Editing a nanobody against a DUF6894 domain-containing protein

The target, a DUF6894 domain-containing protein from the Rhizobium/Agrobacterium group: MSSFQFRFWDRDGAVATDEIYEFRDLFAAVDEAKLVLAEMVLDGIPAKSGDVMAVEVVNADGVIAAKVGLTLSVDYPSA

The starting nanobody: QVQLQESGGGLVQPGGSLRLSCAASGTTDKVSPRGWYRQAPGKERELVASITKRGFLFYAESVEGRFTISRDNVKNTLYLQMNSLKPEDTAMYYCRDSRYGSWGQGTQVTVSS

Modelled complex:
Amino acid sequence: MSSFQFRFWDRDGAVATDEIYEFRDLFAAVDEAKLVLAEMVLDGIPAKSGDVMAVEVVNADGVIAAKVGLTLSVDYPSA
Amino acid sequence: QVQLQESGGGLVQPGGSLRLSCAASGTTDKVSPRGWYRQAPGKERELVASITKRGFLFYAESVEGRFTISRDNVKNTLYLQMNSLKPEDTAMYYCRDSRYGSWGQGTQVTVSS
């Protein structure tokens, strides 16, 4: 089991979980971070094409062990 | 269309407490407020706290341990309990709908020194 914290950020700032969470390994934490990012995107989609939202997986030493990101892209094809 | 109404702001002394509410009215429970933001004069807007459907509570470092986000799913209402308020918490506080850039008028929180 390994301890991780999630940190979310976008153009409006950065926030982190108030608790440390236990996962079997980094890959399990990354899988959960993907789900967290998806939910937060549904709650606040980036305002502009090219904007980035990310969930960072931070280990017990305070080091970013992984970063799960998303960039919004919108294309309006001509008729 | 979803409309958000923030309330509960006011003038309070340092060390005081306030409880903000954000009521959402609208078409579905899928469009519900889950985050609090604030903007102080001359500063960029920042995300203060968020609560996810999966049960994760997120806080800005500057408010961790002092603010508590919660949600009443029956009333579709988001809350922010603010304790141990400091002058630097002075800002207009907003909750956010799930659409781009839709902000209400907010509720002013002023912590006098």

The site lies where the target's strands meet a helix. Target Phe6, Phe8, Val15, Val36 and Met40 form a hydrophobic patch, bordered by acidic Asp18, Glu19, Glu32, Glu39 and Asp43. The nanobody's CDR2 covers the patch and pairs its backbone with target Ala16 and Asp18, while CDR3 reaches toward target Asp43.

All structures and binding outcomes here are computed, not measured. Numbering is sequential along each chain, not by an antibody scheme, and residues are the binder's unless marked as the target's. The parent is the best design so far.

1. Phe56Ile/Leu57Lys replaces a ring lying against target Phe6, Thr17, Tyr21, Glu32 and Val36, and a leucine backbone-paired with target Asp18. Introducing these edits raises predicted affinity greatly, and this design becomes the parent. Ile56 keeps target Phe6, Tyr21 and Glu32, the Lys57 backbone bonds to target Tyr21, and Arg34 now engages target Glu39. The smaller side chain may let the loop settle differently, and lysine plausibly suits the acidic border.

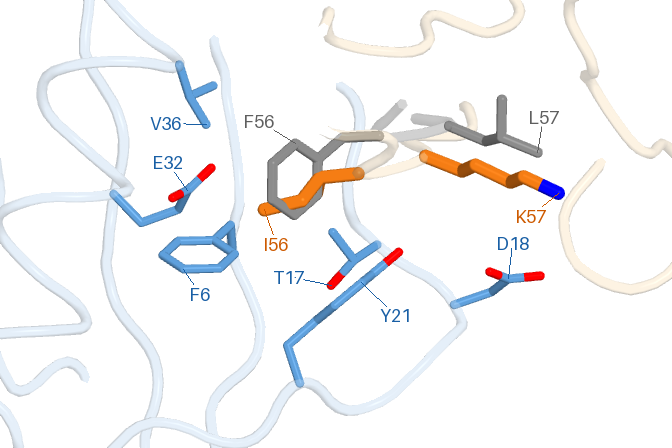
Phe56Ile/Leu57Lys near target Phe6, Asp18, Tyr21 and Glu32, with old side chains gray, new ones orange and target residues blue. Dashes in these pictures mark polar contacts in a single prediction; the text follows the consensus of the predictions, so the two can differ.

2. Phe58Val/Tyr59Phe/Ser98Tyr changes the ring covering the hydrophobic patch, a tyrosine against target Ala16 and Asp18, and a serine against target Leu42. The combination severely impairs predicted binding, and no reliable complex emerges. I suspect valine is too short to fill the ring's place, though the edits cannot be separated.

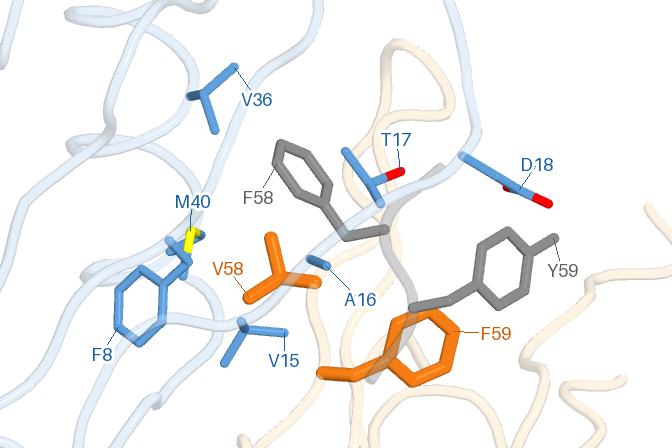
Phe58Val/Tyr59Phe with target Phe8, Val15, Ala16, Asp18, Val36 and Met40.

3. Ile56Lys/Asp97Arg alters the isoleucine against target Phe6, Tyr21 and Glu32, and an aspartate with no lasting contact. Relative to the parent, the modelled interaction is much weaker. The binder's placement becomes uncertain, perhaps because a charge is costly beside the target's aromatic rings.

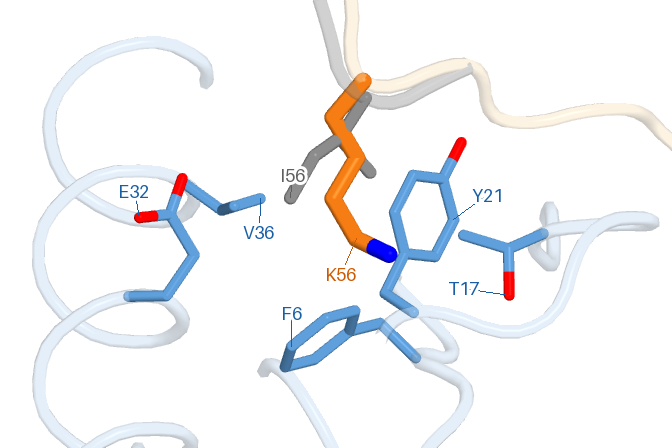
Ile56Lys laid onto the parent's pose, beside target Phe6, Tyr21 and Glu32.

4. Thr52Asp/Lys53Asn/Lys57Arg/Arg99Leu changes residues touching, respectively, target Val36 and Glu39, Glu39, Tyr21 and, faintly, Leu42. The set is predicted to be highly detrimental to binding. Asn53 hydrogen-bonds to target Glu39 and Arg57 forms a salt bridge with target Glu19, but Asp52 sits near target Glu32 and Glu39, and Arg34 loses part of its hold. Charge repulsion probably outweighs the gains.

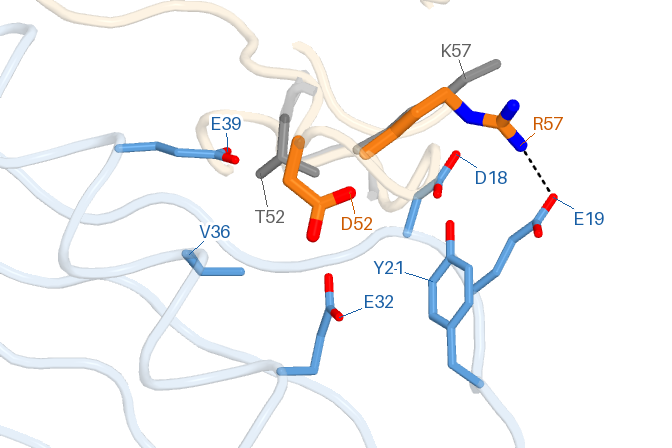
Lys57Arg and Thr52Asp with target Glu19, Tyr21, Glu32 and Glu39.

5. Tyr59Trp/Asp97Leu replaces the tyrosine that pairs with target Ala16 and rests on Asp18, plus the noncontacting aspartate. Introducing the pair lowers predicted affinity sharply. Trp59 keeps the pairing and adds packing, Leu97 grazes target Asp43, and Lys57 gains a salt bridge to target Glu19, while Arg34 loses its bond to the target Glu39 backbone. These contacts do not explain so large a drop.

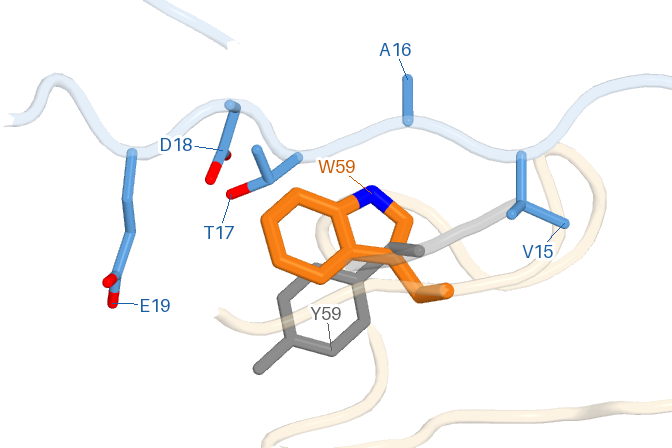
Tyr59Trp beside target Ala16, Thr17 and Asp18.

6. Arg34Tyr/Ser50Asn removes an arginine salt-bridged to target Glu39 and Asp43, and a serine just reaching target Met40. Predicted binding hardly moves, and the parent stays. Tyr34 lies against target Asp43 and Asn50 against target Met40. Either this packing compensates, or the salt bridges contribute little.

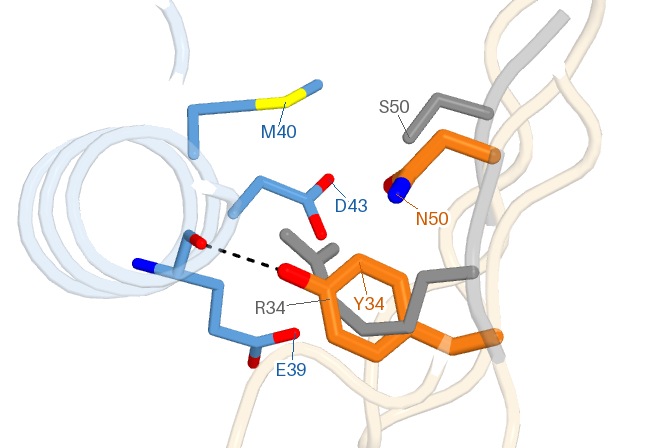
Arg34Tyr/Ser50Asn with target Glu39, Met40 and Asp43.

7. Lys30Pro/Ser98Gly changes a CDR1 lysine without steady contact and the serine against target Leu42. The modelled interaction is stronger than the parent's, and both edits carry forward. Pro30 stays off the target, Gly98 only brushes target Leu42 and Asp43, and Arg34 and Arg54 lose some contact. The interface offers no explanation, though altered loop conformations might.

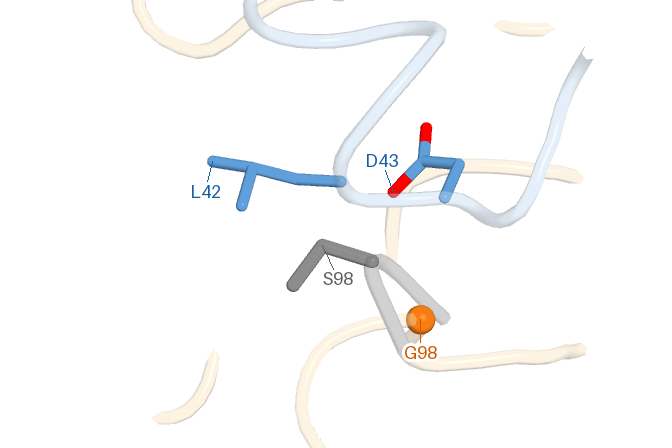
Ser98Gly beside target Leu42 and Asp43.

8. Arg34Met/Lys53Ser/Arg99Tyr replaces the arginine bridging target Glu39 and Asp43, a lysine whose backbone bonds to target Glu39, and an arginine now out of contact. The set is predicted to benefit binding and gives the new parent. Met34 leaves the interface, Ser53 adds a side-chain hydrogen bond to target Glu39, and Tyr99 covers target Leu42. Tyr37 also bonds to target Asp43, and Arg96 to the target Leu42 backbone. A better fit along the helix may more than repay the lost salt bridges.

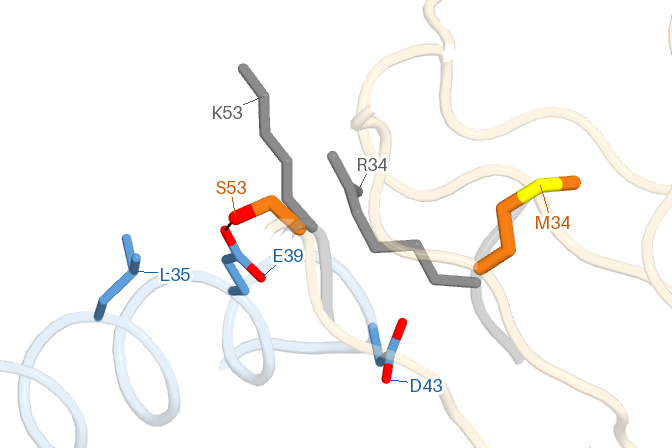
Lys53Ser and Arg34Met with target Leu35, Glu39 and Asp43.

9. Lys57Gln/Tyr59Lys/Arg96Asn changes the lysine bonded to target Tyr21, the tyrosine on target Ala16 and Asp18, and the arginine holding target Leu42 and Asp43. Introducing these edits lowers predicted affinity greatly. The CDR2 backbone bonds survive and Lys59 forms a salt bridge with target Asp18, but Asn96 scarcely reaches target Asp43. Losing the long, charged Arg96 is my leading suspect.

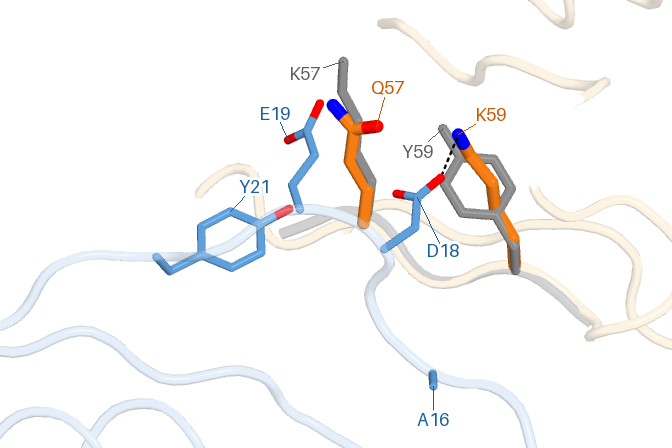
Lys57Gln/Tyr59Lys with target Ala16, Asp18, Glu19 and Tyr21.

10. Pro30Ser/Pro33Leu/Tyr99Arg/Tyr100Asp alters Pro33 on target Glu39, Tyr99 on target Leu42, and two residues off the interface. The combination impairs predicted binding. Leu33 extends to target Met40 and Asp43, but Arg99 finds no steady partner, and the Tyr37 and Arg96 hydrogen bonds disappear. A looser grip around target Leu42 may be the cost.

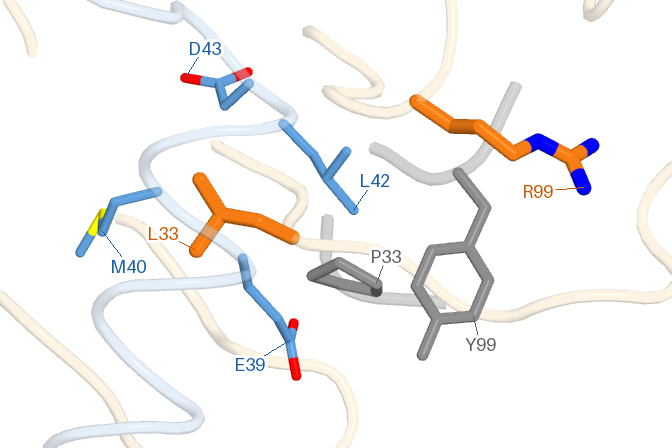
Pro33Leu/Tyr99Arg with target Glu39, Met40, Leu42 and Asp43.

11. Gly55Gln/Tyr59Thr replaces a glycine grazing target Tyr21 and the tyrosine on target Ala16 and Asp18. The modelled interaction is about as strong as before, so the parent stays. Gln55 remains peripheral, while Thr59 keeps the backbone pairing and hydrogen-bonds to target Asp18. Position 59 apparently does not need a ring.

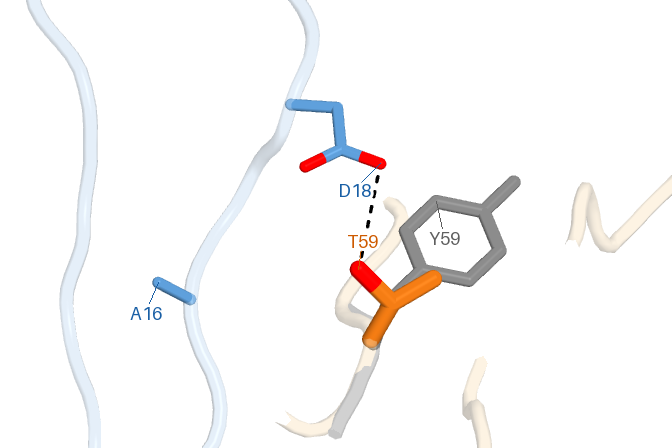
Tyr59Thr beside target Ala16 and Asp18.

12. Thr52Asp/Gly98Arg changes a threonine lightly touching target Val36 and Glu39, and the glycine near target Leu42. The pair is expected to be strongly detrimental to binding. Arg98 engages target Glu39, Met40 and Asp43, but Arg96 and Tyr99 let go of target Leu42. Asp52 again faces target Glu32 and Glu39, so repulsion and a disturbed CDR3 could both contribute.

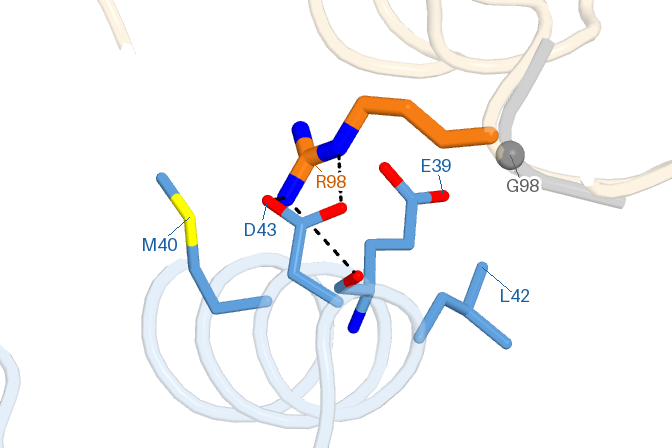
Gly98Arg with target Glu39, Met40, Leu42 and Asp43.

13. Pro33Leu/Thr52Ser/Tyr59Glu/Gly98Asn alters two residues beside target Glu39, the tyrosine on target Asp18 and the glycine near target Leu42. Introducing them lowers predicted affinity steeply, leaving no dependable pose. Glu59 would put an acid next to target Asp18, a plausible but unisolated cause.

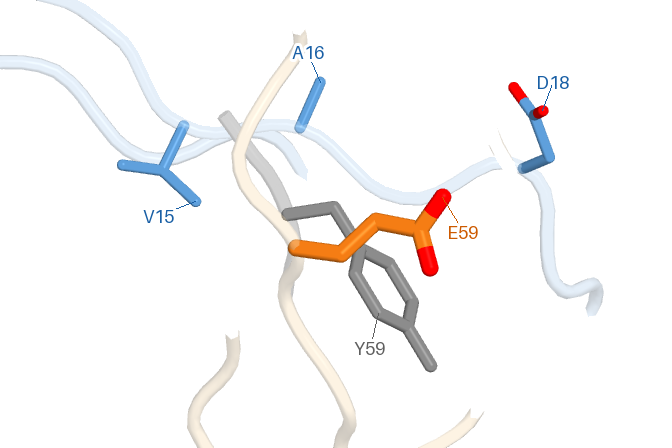
Tyr59Glu with target Val15, Ala16 and Asp18.

14. Ile56Val/Tyr59Trp trims the side chain against target Tyr21 and Glu32 and enlarges the one against target Asp18. Together they badly impair predicted binding, and the model cannot place the binder reliably. Both designs containing Trp59 fare poorly, hinting that it is too bulky, although valine may also pack less well.

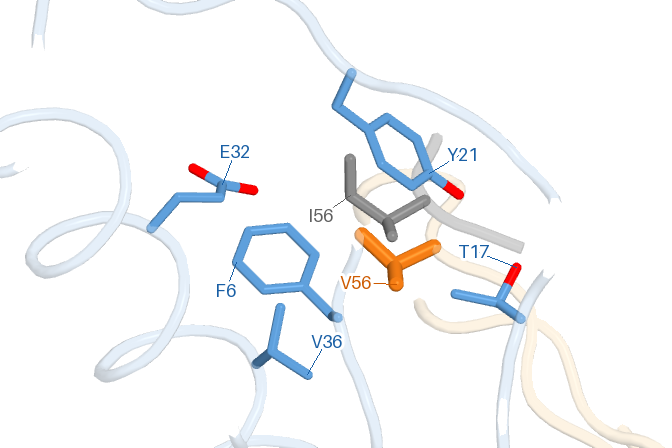
Ile56Val with target Phe6, Tyr21, Glu32 and Val36.

15. Phe58Val/Arg96Tyr replaces the ring on target Phe6, Val15, Ala16, Thr17, Val36 and Met40, and the arginine holding target Leu42 and Asp43. Relative to the parent, the predicted interaction is far weaker, with no trustworthy arrangement. Two anchors are probably lost at once.

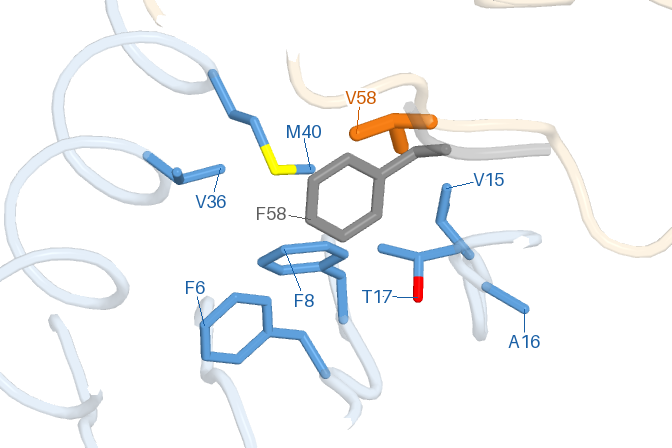
Phe58Val among target Phe6, Phe8, Val15, Val36 and Met40.

16. Phe58Asn/Arg96Trp changes the same ring on the patch and the same arginine at target Asp43. This pair is predicted to be very detrimental to binding, and the complex is again poorly defined. A small amide presumably covers the patch badly, and tryptophan cannot replace a salt bridge.

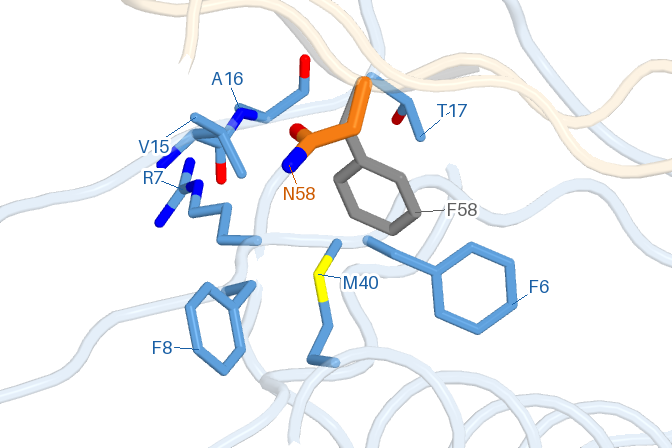
Phe58Asn laid onto the parent's pose, near target Phe6, Phe8, Val15 and Met40.

17. Ile56Gln/Phe58Tyr/Tyr59Asn/Gly98Met alters residues at target Tyr21 and Glu32, the hydrophobic patch, target Asp18 and target Leu42, respectively. Introducing the set lowers expected affinity greatly, and no clear pose remains. Polar groups at 56 and 58 may be expensive to bury, but tyrosine cannot be judged alone here.

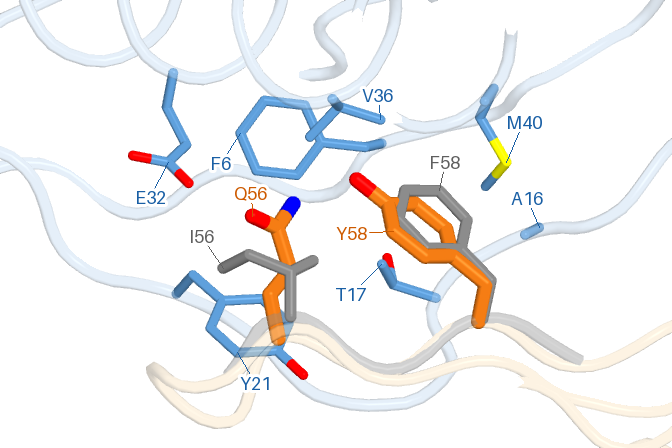
Phe58Tyr and Ile56Gln laid onto the parent's pose, with target Phe6, Tyr21, Val36 and Met40.

18. Arg54His/Tyr59Arg/Gly98Ser/Tyr99Phe changes an arginine on target Leu35 and salt-bridged to target Glu32, the tyrosine on target Asp18, and two residues beside target Leu42. The combination improves predicted binding and becomes the parent. His54 keeps the packing and hydrogen-bonds to target Glu32, while Arg59 retains the backbone pairing and adds a salt bridge to target Asp18. The restored Ser98 bonds to target Asp43 and joins Phe99 against target Leu42. Better pairing with the acidic border may explain the gain, though no single edit can claim it.

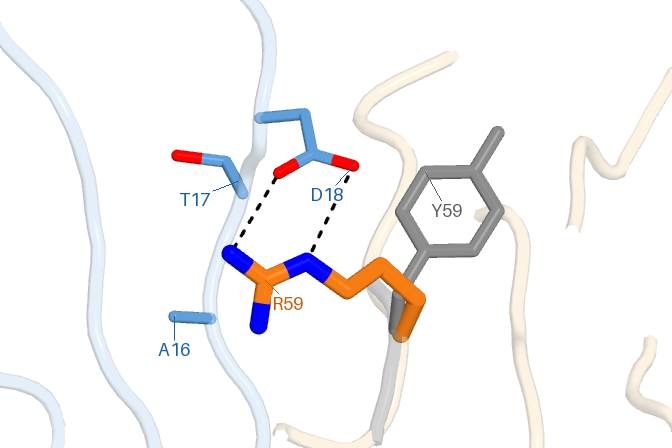
Tyr59Arg beside target Ala16, Thr17 and Asp18.

19. Thr52Glu/Lys57Tyr/Phe58Ile/Ser98Glu replaces the threonine near target Glu39, the lysine now salt-bridged to target Glu19, the central ring, and the serine bonded to target Asp43. The modelled interaction is far weaker than the parent's, without a credible pose. Adding acids near acidic target residues while shrinking the hydrophobic anchor is the likely trouble.

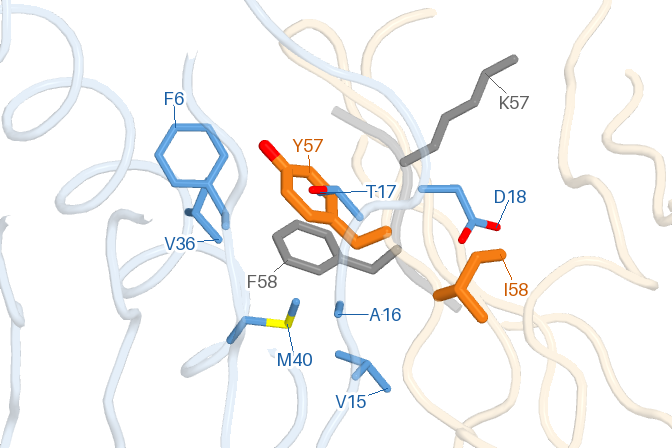
Phe58Ile and Lys57Tyr laid onto the parent's pose, with target Phe6, Val15, Asp18, Val36 and Met40.

The best overall is design 18, which has a confidently modelled interface and is predicted to bind far better than the start. It carries Lys30Pro/Arg34Met/Lys53Ser/Arg54His/Phe56Ile/Leu57Lys/Tyr59Arg/Arg99Phe.

Its sequence: QVQLQESGGGLVQPGGSLRLSCAASGTTDPVSPMGWYRQAPGKERELVASITSHGIKFRAESVEGRFTISRDNVKNTLYLQMNSLKPEDTAMYYCRDSFYGSWGQGTQVTVSS

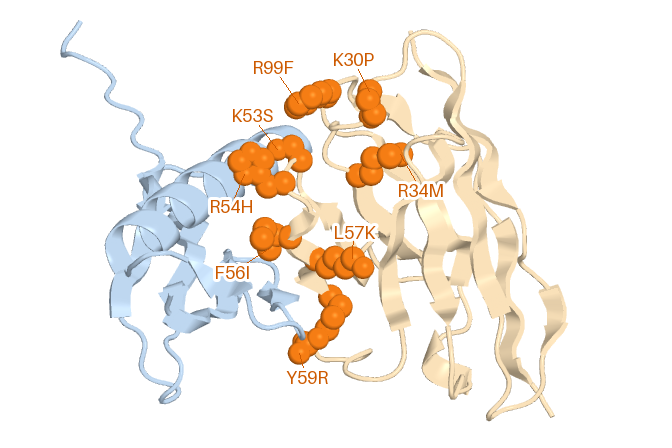
The final complex, with the target pale blue, the binder pale orange and side chains that differ from the start as orange spheres.

The predictions favor a hydrophobic CDR2 center, with Phe58 over target Phe6, Val15, Val36 and Met40, and Ile56 beside target Tyr21. Around it they favor hydrogen-bond donors and well-placed positive charges: Ser53 at target Glu39, His54 at target Glu32, Lys57 at target Glu19, and Arg59 at target Asp18, its backbone paired with target Ala16. In CDR3 they favor Arg96 at target Asp43, a small residue at 98, and an aromatic ring at 99 against target Leu42.

They argue against acids at 52, 59 or 98, tryptophan at 59, polar residues at 56, and replacing Phe58 or Arg96, although each of these comes only alongside other edits. Positive charge alone is no guarantee, since predicted binding improves in designs that shed it at 30, 34, 53, 54 and 99.